Scientist: The target is a KATNIP domain-containing protein from Neoptera: MLDLEIVPERSLGCDAWEFVLGMHFSQSVAIIQSQVGTIRGVQVLYSDQNPLSVDLVINMPQDGIRLIFDPVAQRLKVIEIYNMKLVKLRYR

The starting binder is an antibody Fv: VH: EVQLVESGGGLVQPGGSLRLSCAASGFSFGISIIHWVRQAPGKGLEWVASIWILVDFRYYADSVKGRFTISADTSKNTAYLQMNSLRAEDTAVYYCARDNDGRVNLFYWYFNYWGQGTLVTVSS VL: DIQMTQSPSSLSASVGDRVTITCRASQSIGNGVAWYQQKPGKAPKLLIYSASTLASGVPSRFSGSRSGTDFTLTISSLQPEDFATYYCQQSYDRSPTFGQGTKVEIK

Structure prediction before any mutation:
Amino acid sequence: MLDLEIVPERSLGCDAWEFVLGMHFSQSVAIIQSQVGTIRGVQVLYSDQNPLSVDLVINMPQDGIRLIFDPVAQRLKVIEIYNMKLVKLRYR
Amino acid sequence: EVQLVESGGGLVQPGGSLRLSCAASGFSFGISIIHWVRQAPGKGLEWVASIWILVDFRYYADSVKGRFTISADTSKNTAYLQMNSLRAEDTAVYYCARDNDGRVNLFYWYFNYWGQGTLVTVSS
Amino acid sequence: DIQMTQSPSSLSASVGDRVTITCRASQSIGNGVAWYQQKPGKAPKLLIYSASTLASGVPSRFSGSRSGTDFTLTISSLQPEDFATYYCQQSYDRSPTFGQGTKVEIK
């Protein structure tokens, strides 16, 4: 189970890595791929038909976390924690 | 409809070079991961290389690392496999392949869509 | 790297037979297995992913199961179109490896 710190309106992370609002999609993927032993089952969701109008989503279903990116700028706009039972959270 | 069409195969001498193409249509190429999987005549399947086009992350099997380069051109919806320093054991049918519709798995790669393949023969 | 040991290498069977093909992983891989069917001169076709989930359009006579690091593809009642070579593949990490294949032939 991940043990993460919330910095409201800014980030979600730990000592080793951090997802920051405004972060580019490629940076977020690089973090996830560096954590293969810790973060698993990650899916990227997109639209084949409307790729510039439907958000890019990194879904971390084992952690109850969803990262939502603007499809044009490819920058993180929403960090969604949709199942708080799958992750340990600390406020800062 | 998803289509993947390989081309560029042929006969080449050991130590030579060849570039394969995978022309893609019917899906969002620029977001996708494209894979190359090969099969030596009468033998099993071997994964070769993958590119996640959106982020330009490239992955190689140890058997080809340093000799092969995977790339993509989004303006042409085409992936490429540049094969250098070719050896007899590189003789195979080369397939390009793609994962599922509307989804990219970062860790669980399986190959849902395949082209028909292009034959590479490395022989004197 | 993760090795997939597939058995048998070939088998002969009749239409209507129950056929079982096994793969063993060299380490724990959870449900990270896919199965493919390949006919001569054709590209492989995905049958099963995540050890037991049927790919779209695949007949229900195909099924997959797992017991520890042993994975099984079962064809409950072999049909004429099922004579082919079958491959397992570990999909656990970003370094996929395949079993050696099992050729299913007409008895």

Which site are we looking at?

Colleague: It takes in a helix running through F25, V29, I32 and Q33, the loop from V36 to V42, the strand from Q43 to L45, and a further loop holding Y46, D48 and P51. Target residues have no prefix, while H: and L: mark the antibody's heavy and light chains, each numbered sequentially. Nothing here has been made or tested, and all structures and binding effects are predictions.

Scientist: The starting antibody is our initial parent sequence, and it has no reliable placement on the target, so its contacts are unknown. Is L:R94->S, in CDR-L3, an upgrade?

Colleague: No, a predicted downgrade. It exchanges a long, positive side chain for a small polar one, but the placement stays uncertain, so contacts cannot say why that hurts.

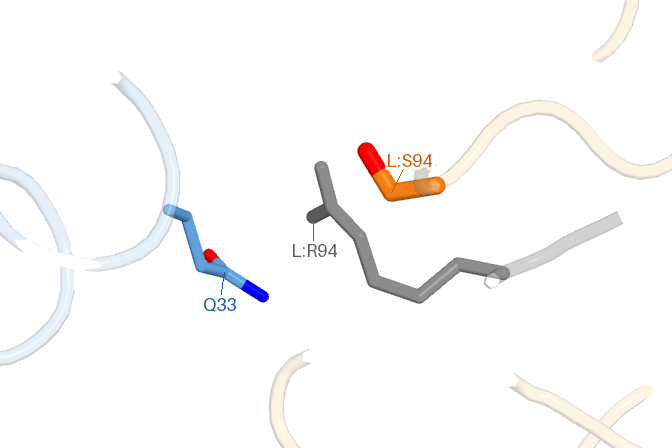
L:R94->S near Q33, with the old side chain gray, the new one orange and target residues blue. Dashes in these pictures mark polar contacts in a single prediction; the description keeps to bonds found in a majority of the models.

Scientist: Is H:V104->T + H:L106->E, in CDR-H3, worth synthesizing if my goal is tighter predicted binding?

Colleague: Neither old residue has known contacts. And no, the variant is predicted to bind worse. It still does not settle on the target. Both substitutions make hydrophobic positions more polar, which may be the cost, but I cannot separate them.

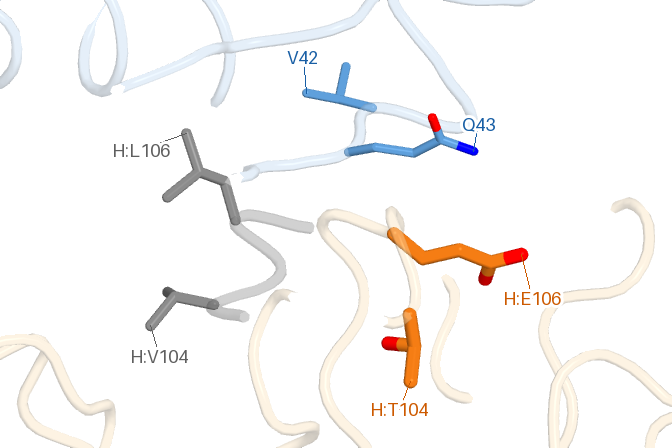
H:V104->T + H:L106->E near V42 and Q43, with the two designs superimposed.

Scientist: H:L54 in CDR-H2 and H:G102 in CDR-H3 have no established partners either. Is predicted binding lost with H:L54->F + H:G102->L?

Colleague: Yes, predicted binding declines. Both add bulk, and replacing glycine also restricts the backbone, but there is no dependable complex in which to check either explanation.

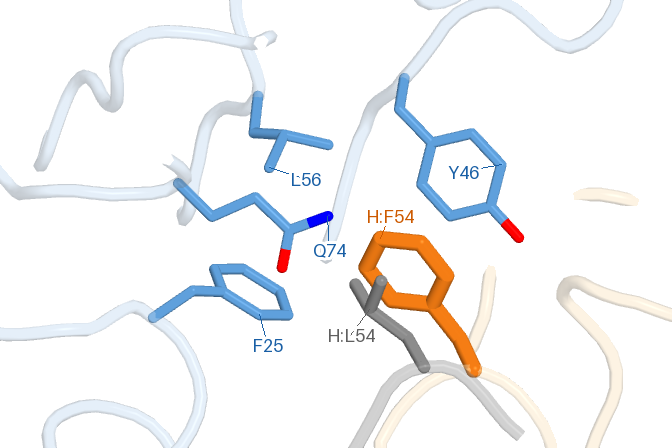
H:L54->F near F25, Y46, L56 and Q74.

Scientist: Back to H:L106, whose contacts remain unknown. Is H:L106->V an upgrade?

Colleague: No, more of a sidegrade in the predictions, so the parent sequence stays. Valine is shorter but still hydrophobic. With neither design clearly docked, the tie says little about which fits better.

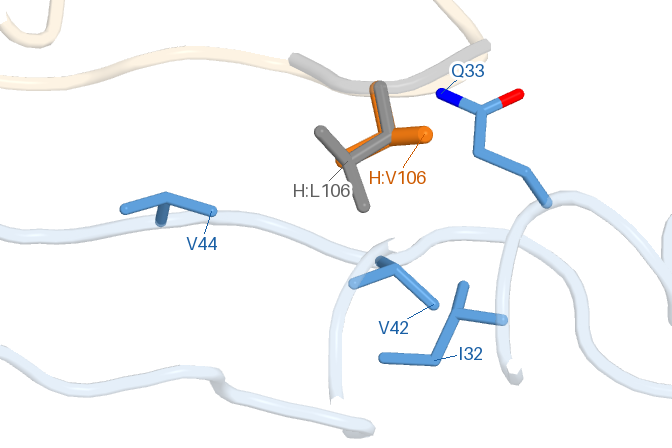
H:L106->V near I32, Q33, V42 and V44.

Scientist: Is H:W52->Y + H:L106->T worth making, going by predicted affinity?

Colleague: H:W52, in CDR-H2, is as unplaced as H:L106. No, this design is expected to bind worse, and its position remains unclear. A smaller ring and a polar threonine both reduce hydrophobic surface, though that is only a guess at the cause.

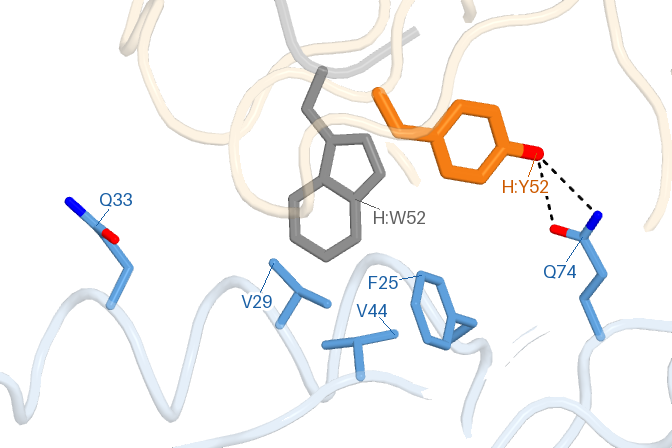
H:W52->Y near F25, V29, Q33, V44 and Q74.

Scientist: H:I31, in CDR-H1, has no known partner. Is modelled binding lost with H:I31->L?

Colleague: No, it is predicted to be gained, and this becomes the parent sequence. The antibody now has a credible placement, with H:L31 resting against Y46 and P51. Leucine has the same atoms as isoleucine but branches farther from the backbone, which probably lets its tip fit against both rings.

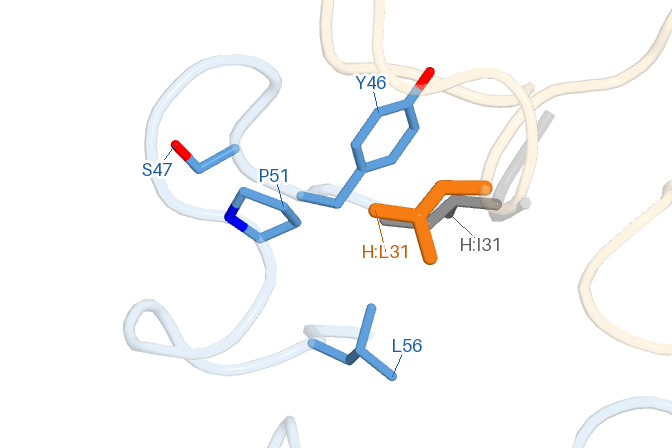
H:I31->L near Y46, S47, P51 and L56.

Scientist: Starting from that leucine on Y46 and P51, is H:L31->V an upgrade?

Colleague: No, a large predicted downgrade, and the placement becomes uncertain again. Valine is shorter and, like isoleucine, branches right beside the backbone. The position seems to need leucine's shape as well as a hydrophobic surface.

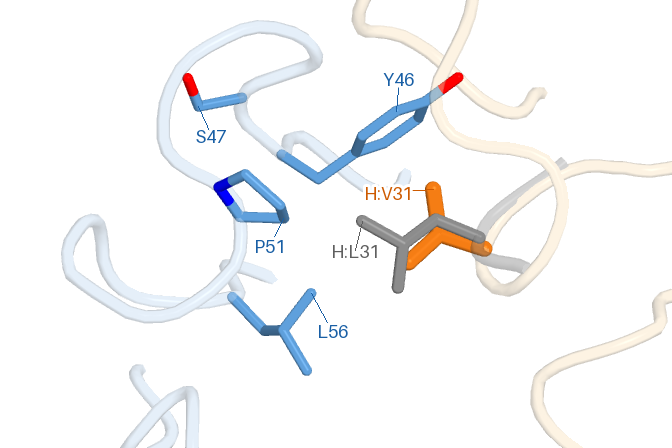
H:L31->V near Y46, S47, P51 and L56.

Scientist: Along with the leucine on Y46 and P51, the parent sequence has H:F107 of CDR-H3 against I32, R40 and V42. Would you synthesize H:L31->I + H:F107->W on the strength of its predicted binding?

Colleague: No, its computed binding is weaker. Isoleucine keeps Y46 but misses P51. Tryptophan keeps R40 and V42, trades I32 for V36, and hydrogen bonds to the backbone of I39. Elsewhere, the L:Y92 backbone gains a hydrogen bond to R40, while H:S32 loses one to Y46. Isoleucine has already looked the poorer choice at H:31, so the tryptophan is not necessarily at fault.

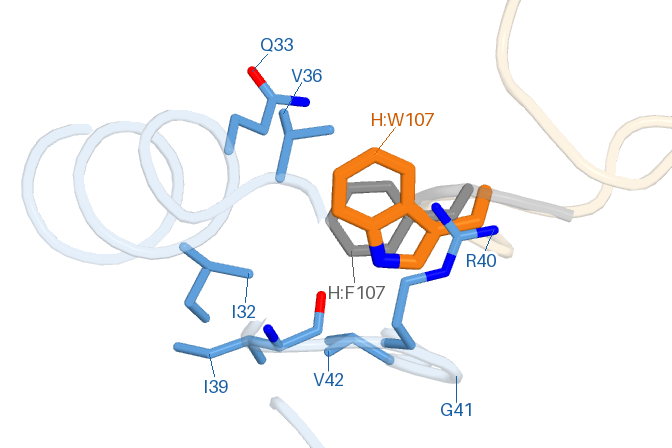
H:F107->W near I32, V36, I39, R40 and V42.

Scientist: H:D99 in CDR-H3 has no lasting contact with the target, and L:R94 lies against Q33. Is predicted binding lost with H:D99->N + L:R94->Y?

Colleague: No, the prediction is a gain, and both substitutions enter the parent sequence. L:Y94 covers V36 as well as Q33, while H:N99 still has no stable partner. The gain comes despite H:S32 losing its hydrogen bond to Y46 and H:R103 leaving Q43. A ring may suit the hydrophobic V36 better, and removing a negative charge may help on a site containing D48, but neither effect is isolated.

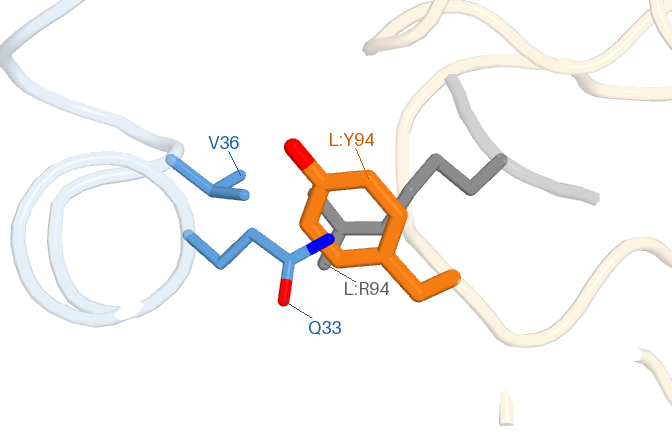
L:R94->Y near Q33 and V36.

Scientist: H:F57 in CDR-H2 sits on V29 and A30, and L:Y92 in CDR-L3 leans on R40. Is H:F57->L + L:Y92->N an upgrade?

Colleague: No, the modelled result is a sidegrade, and it is not kept. Leucine only grazes V29 and Q33, and asparagine has no persistent contact, but L:Y94 picks up a hydrogen bond to Q33. Either that offsets the lost packing, or those two rings contribute little.

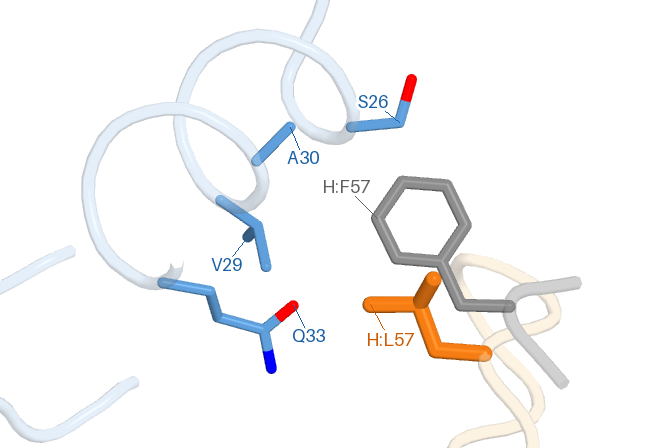
H:F57->L near S26, V29, A30 and Q33.

Scientist: Is H:Y59->F + L:Y94->F worth synthesizing if I want higher predicted affinity?

Colleague: In the parent sequence, H:Y59 of CDR-H2 both touches and hydrogen bonds to Q33, and L:Y94 lies against Q33 and V36. No, the variant is predicted to bind much worse, and it has no trustworthy placement. Each substitution removes only a hydroxyl, so the likely cause is that the amide of Q33 loses polar partners. H:Y59 is the stronger suspect, given its bond, although the two change together.

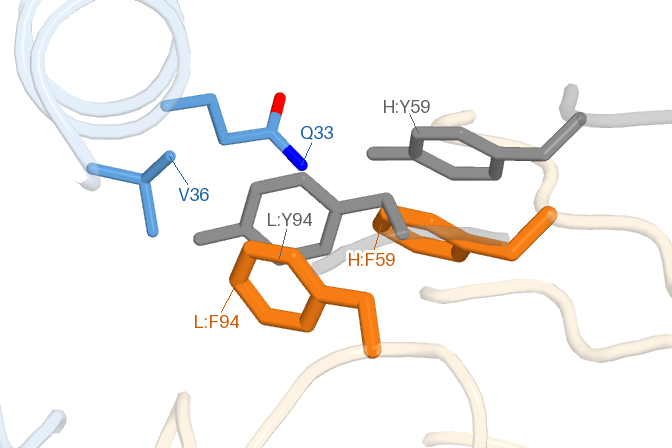
H:Y59->F + L:Y94->F near Q33 and V36.

Scientist: H:F57 is still on V29 and A30, and H:R103 in CDR-H3 touches L45. Is computed binding lost with H:F57->Q + H:R103->I?

Colleague: No, predicted binding improves greatly, making this the new parent sequence. H:Q57 hydrogen bonds to Q33, and H:I103 lies across Q43 and L45. Glutamine can both donate and accept hydrogen bonds, which suits another amide. Isoleucine offers a compact, uncharged surface to two side chains on the same face of the strand. Both are plausible contributors, and they share the credit.

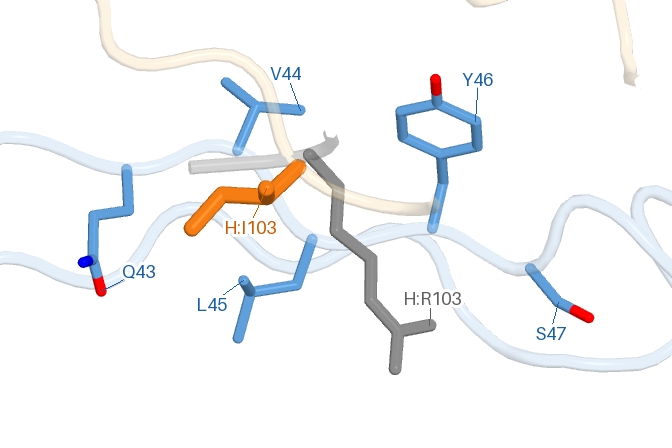
H:R103->I beside the target stretch from Q43 to S47.

Scientist: H:L106 now nestles against I32 and V42 and pairs its backbone with that of V42. Is H:L106->K an upgrade?

Colleague: No, it is a severe downgrade by prediction, with no clear docking left. Lysine could in principle make the same backbone bond, so the likely trouble is putting a charge between hydrophobic side chains. That fits the earlier designs, where valine was neutral and the pairs containing glutamate or threonine fared worse, though those lacked a reliable placement.

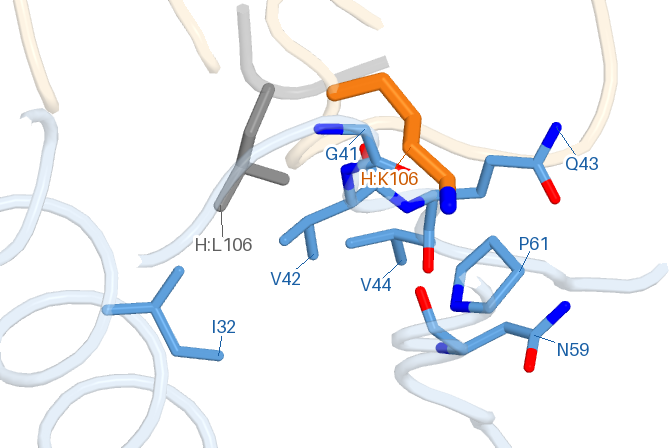
H:L106->K near I32, V42, Q43 and V44, with the two designs superimposed.

Scientist: H:S32 in CDR-H1 just brushes Y46. H:G102 uses its backbone to hydrogen bond with the Y46 backbone and with D48. Is H:S32->I + H:G102->L worth making for tighter predicted binding?

Colleague: No, it is expected to bind far worse, and the model can no longer place it with confidence. Glycine probably allows a close approach or a backbone shape that leucine prevents. The larger isoleucine could also crowd Y46.

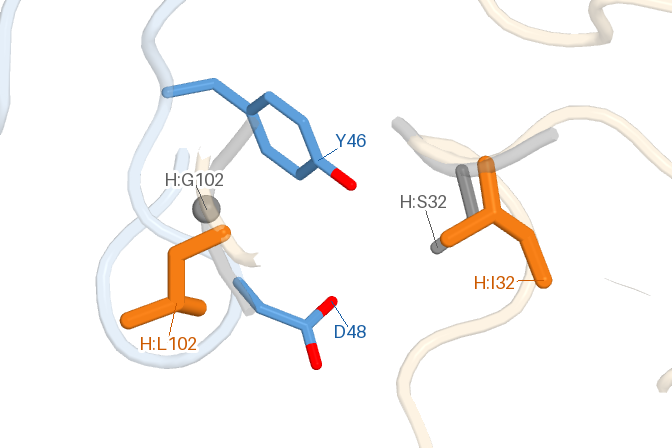
H:S32->I + H:G102->L near Y46 and D48.

Scientist: In this parent sequence H:N99 hydrogen bonds to Y46, which it did not do on arrival, and H:G102 holds Y46 and D48. Is modelled binding lost with H:N99->D + H:G102->L?

Colleague: Yes, predicted binding declines sharply, and the placement is again unresolved. Aspartate restores a negative charge that D48 may repel. Every design with leucine at H:102 has also fared worse than its parent, which points to the glycine, although it never changes alone.

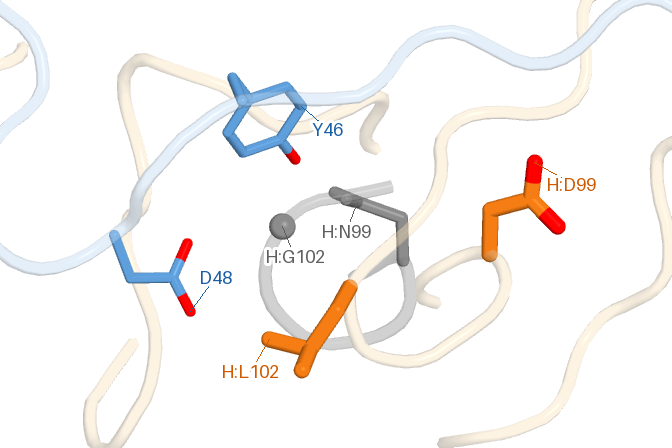
H:N99->D + H:G102->L near Y46 and D48.

Scientist: With H:N99 bonded to Y46, is H:N99->Q an upgrade?

Colleague: No, a computed downgrade. Glutamine keeps the amide but finds no regular partner on the target. Its extra methylene probably carries the amide out of position for Y46, so length seems to matter as well as chemistry.

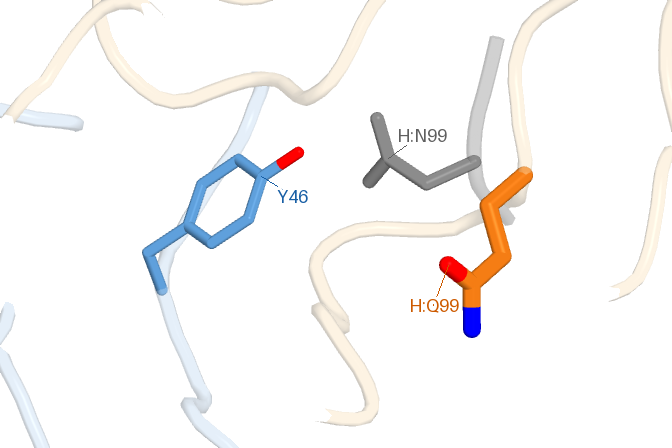
H:N99->Q near Y46.

Scientist: Besides the bond from H:N99 to Y46, there is H:Y108 of CDR-H3 lying over G41. Is H:N99->I + H:Y108->Q worth synthesizing, judging by its expected affinity?

Colleague: No, it is predicted to bind much worse. Neither new residue keeps hold of the target. H:L31 also slips off P51, and H:G102 loses its bond to D48. Isoleucine's side chain cannot hydrogen bond, and glutamine lacks a flat ring to cover glycine's exposed backbone. Either could loosen the wider interface.

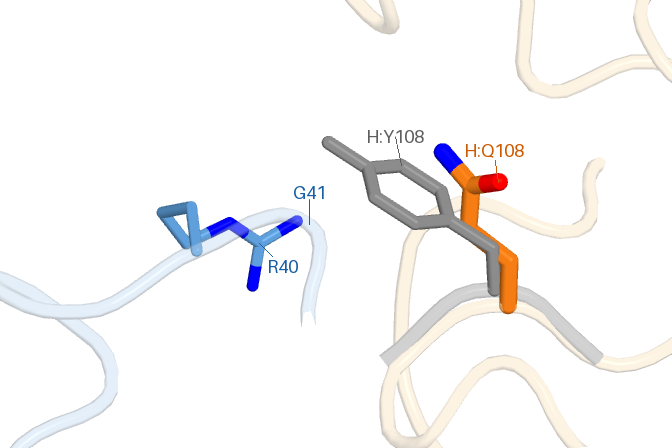
H:Y108->Q near R40 and G41.

Scientist: Which design comes out best overall?

Colleague: The one carrying H:I31->L + H:F57->Q + H:D99->N + H:R103->I + L:R94->Y. It has a confidently modelled interface and is predicted to bind far better than the start: VH: EVQLVESGGGLVQPGGSLRLSCAASGFSFGLSIIHWVRQAPGKGLEWVASIWILVDQRYYADSVKGRFTISADTSKNTAYLQMNSLRAEDTAVYYCARNNDGIVNLFYWYFNYWGQGTLVTVSS VL: DIQMTQSPSSLSASVGDRVTITCRASQSIGNGVAWYQQKPGKAPKLLIYSASTLASGVPSRFSGSRSGTDFTLTISSLQPEDFATYYCQQSYDYSPTFGQGTKVEIK

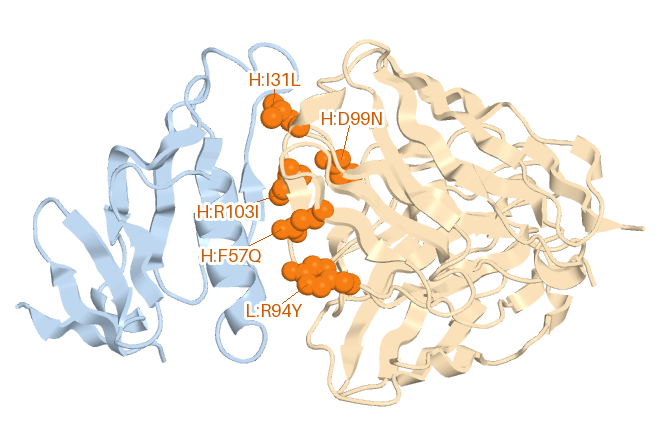
The final complex, with the target pale blue, the binder pale orange and side chains that differ from the start as orange spheres.

Scientist: So what does this target want from a binder?

Colleague: The predictions favor a CDR-H3 that runs along the target's strand, pairing backbone with backbone: H:G102 with Y46, H:V104 with V44, and H:L106 with V42. Hydrophobic side chains flank that pairing, with H:I103 on Q43 and L45, H:L106 and H:F107 on I32 and V42, and the H:Y108 ring over G41. H:W52, H:L54 and H:V55 cover the patch around F25, though none is varied alone.

At the Y46 loop, the predictions favor leucine at H:31 to span Y46 and P51, and asparagine at H:99 to bond with Y46. D48 takes a salt bridge from H:R98 and hydrogen bonds from H:S28 and H:G102. H:D101 sits close to D48 with the same charge, a possible weakness that remains unexplored. On the helix, Q33 appears to want polar partners, supplied by H:Q57, H:Y59 and L:Y94.

The predictions disfavor isoleucine or valine at H:31, a charge at H:106 and a longer amide at H:99. On the evidence of paired substitutions, they also argue against adding bulk at H:102 or stripping the hydroxyls from the tyrosines facing Q33.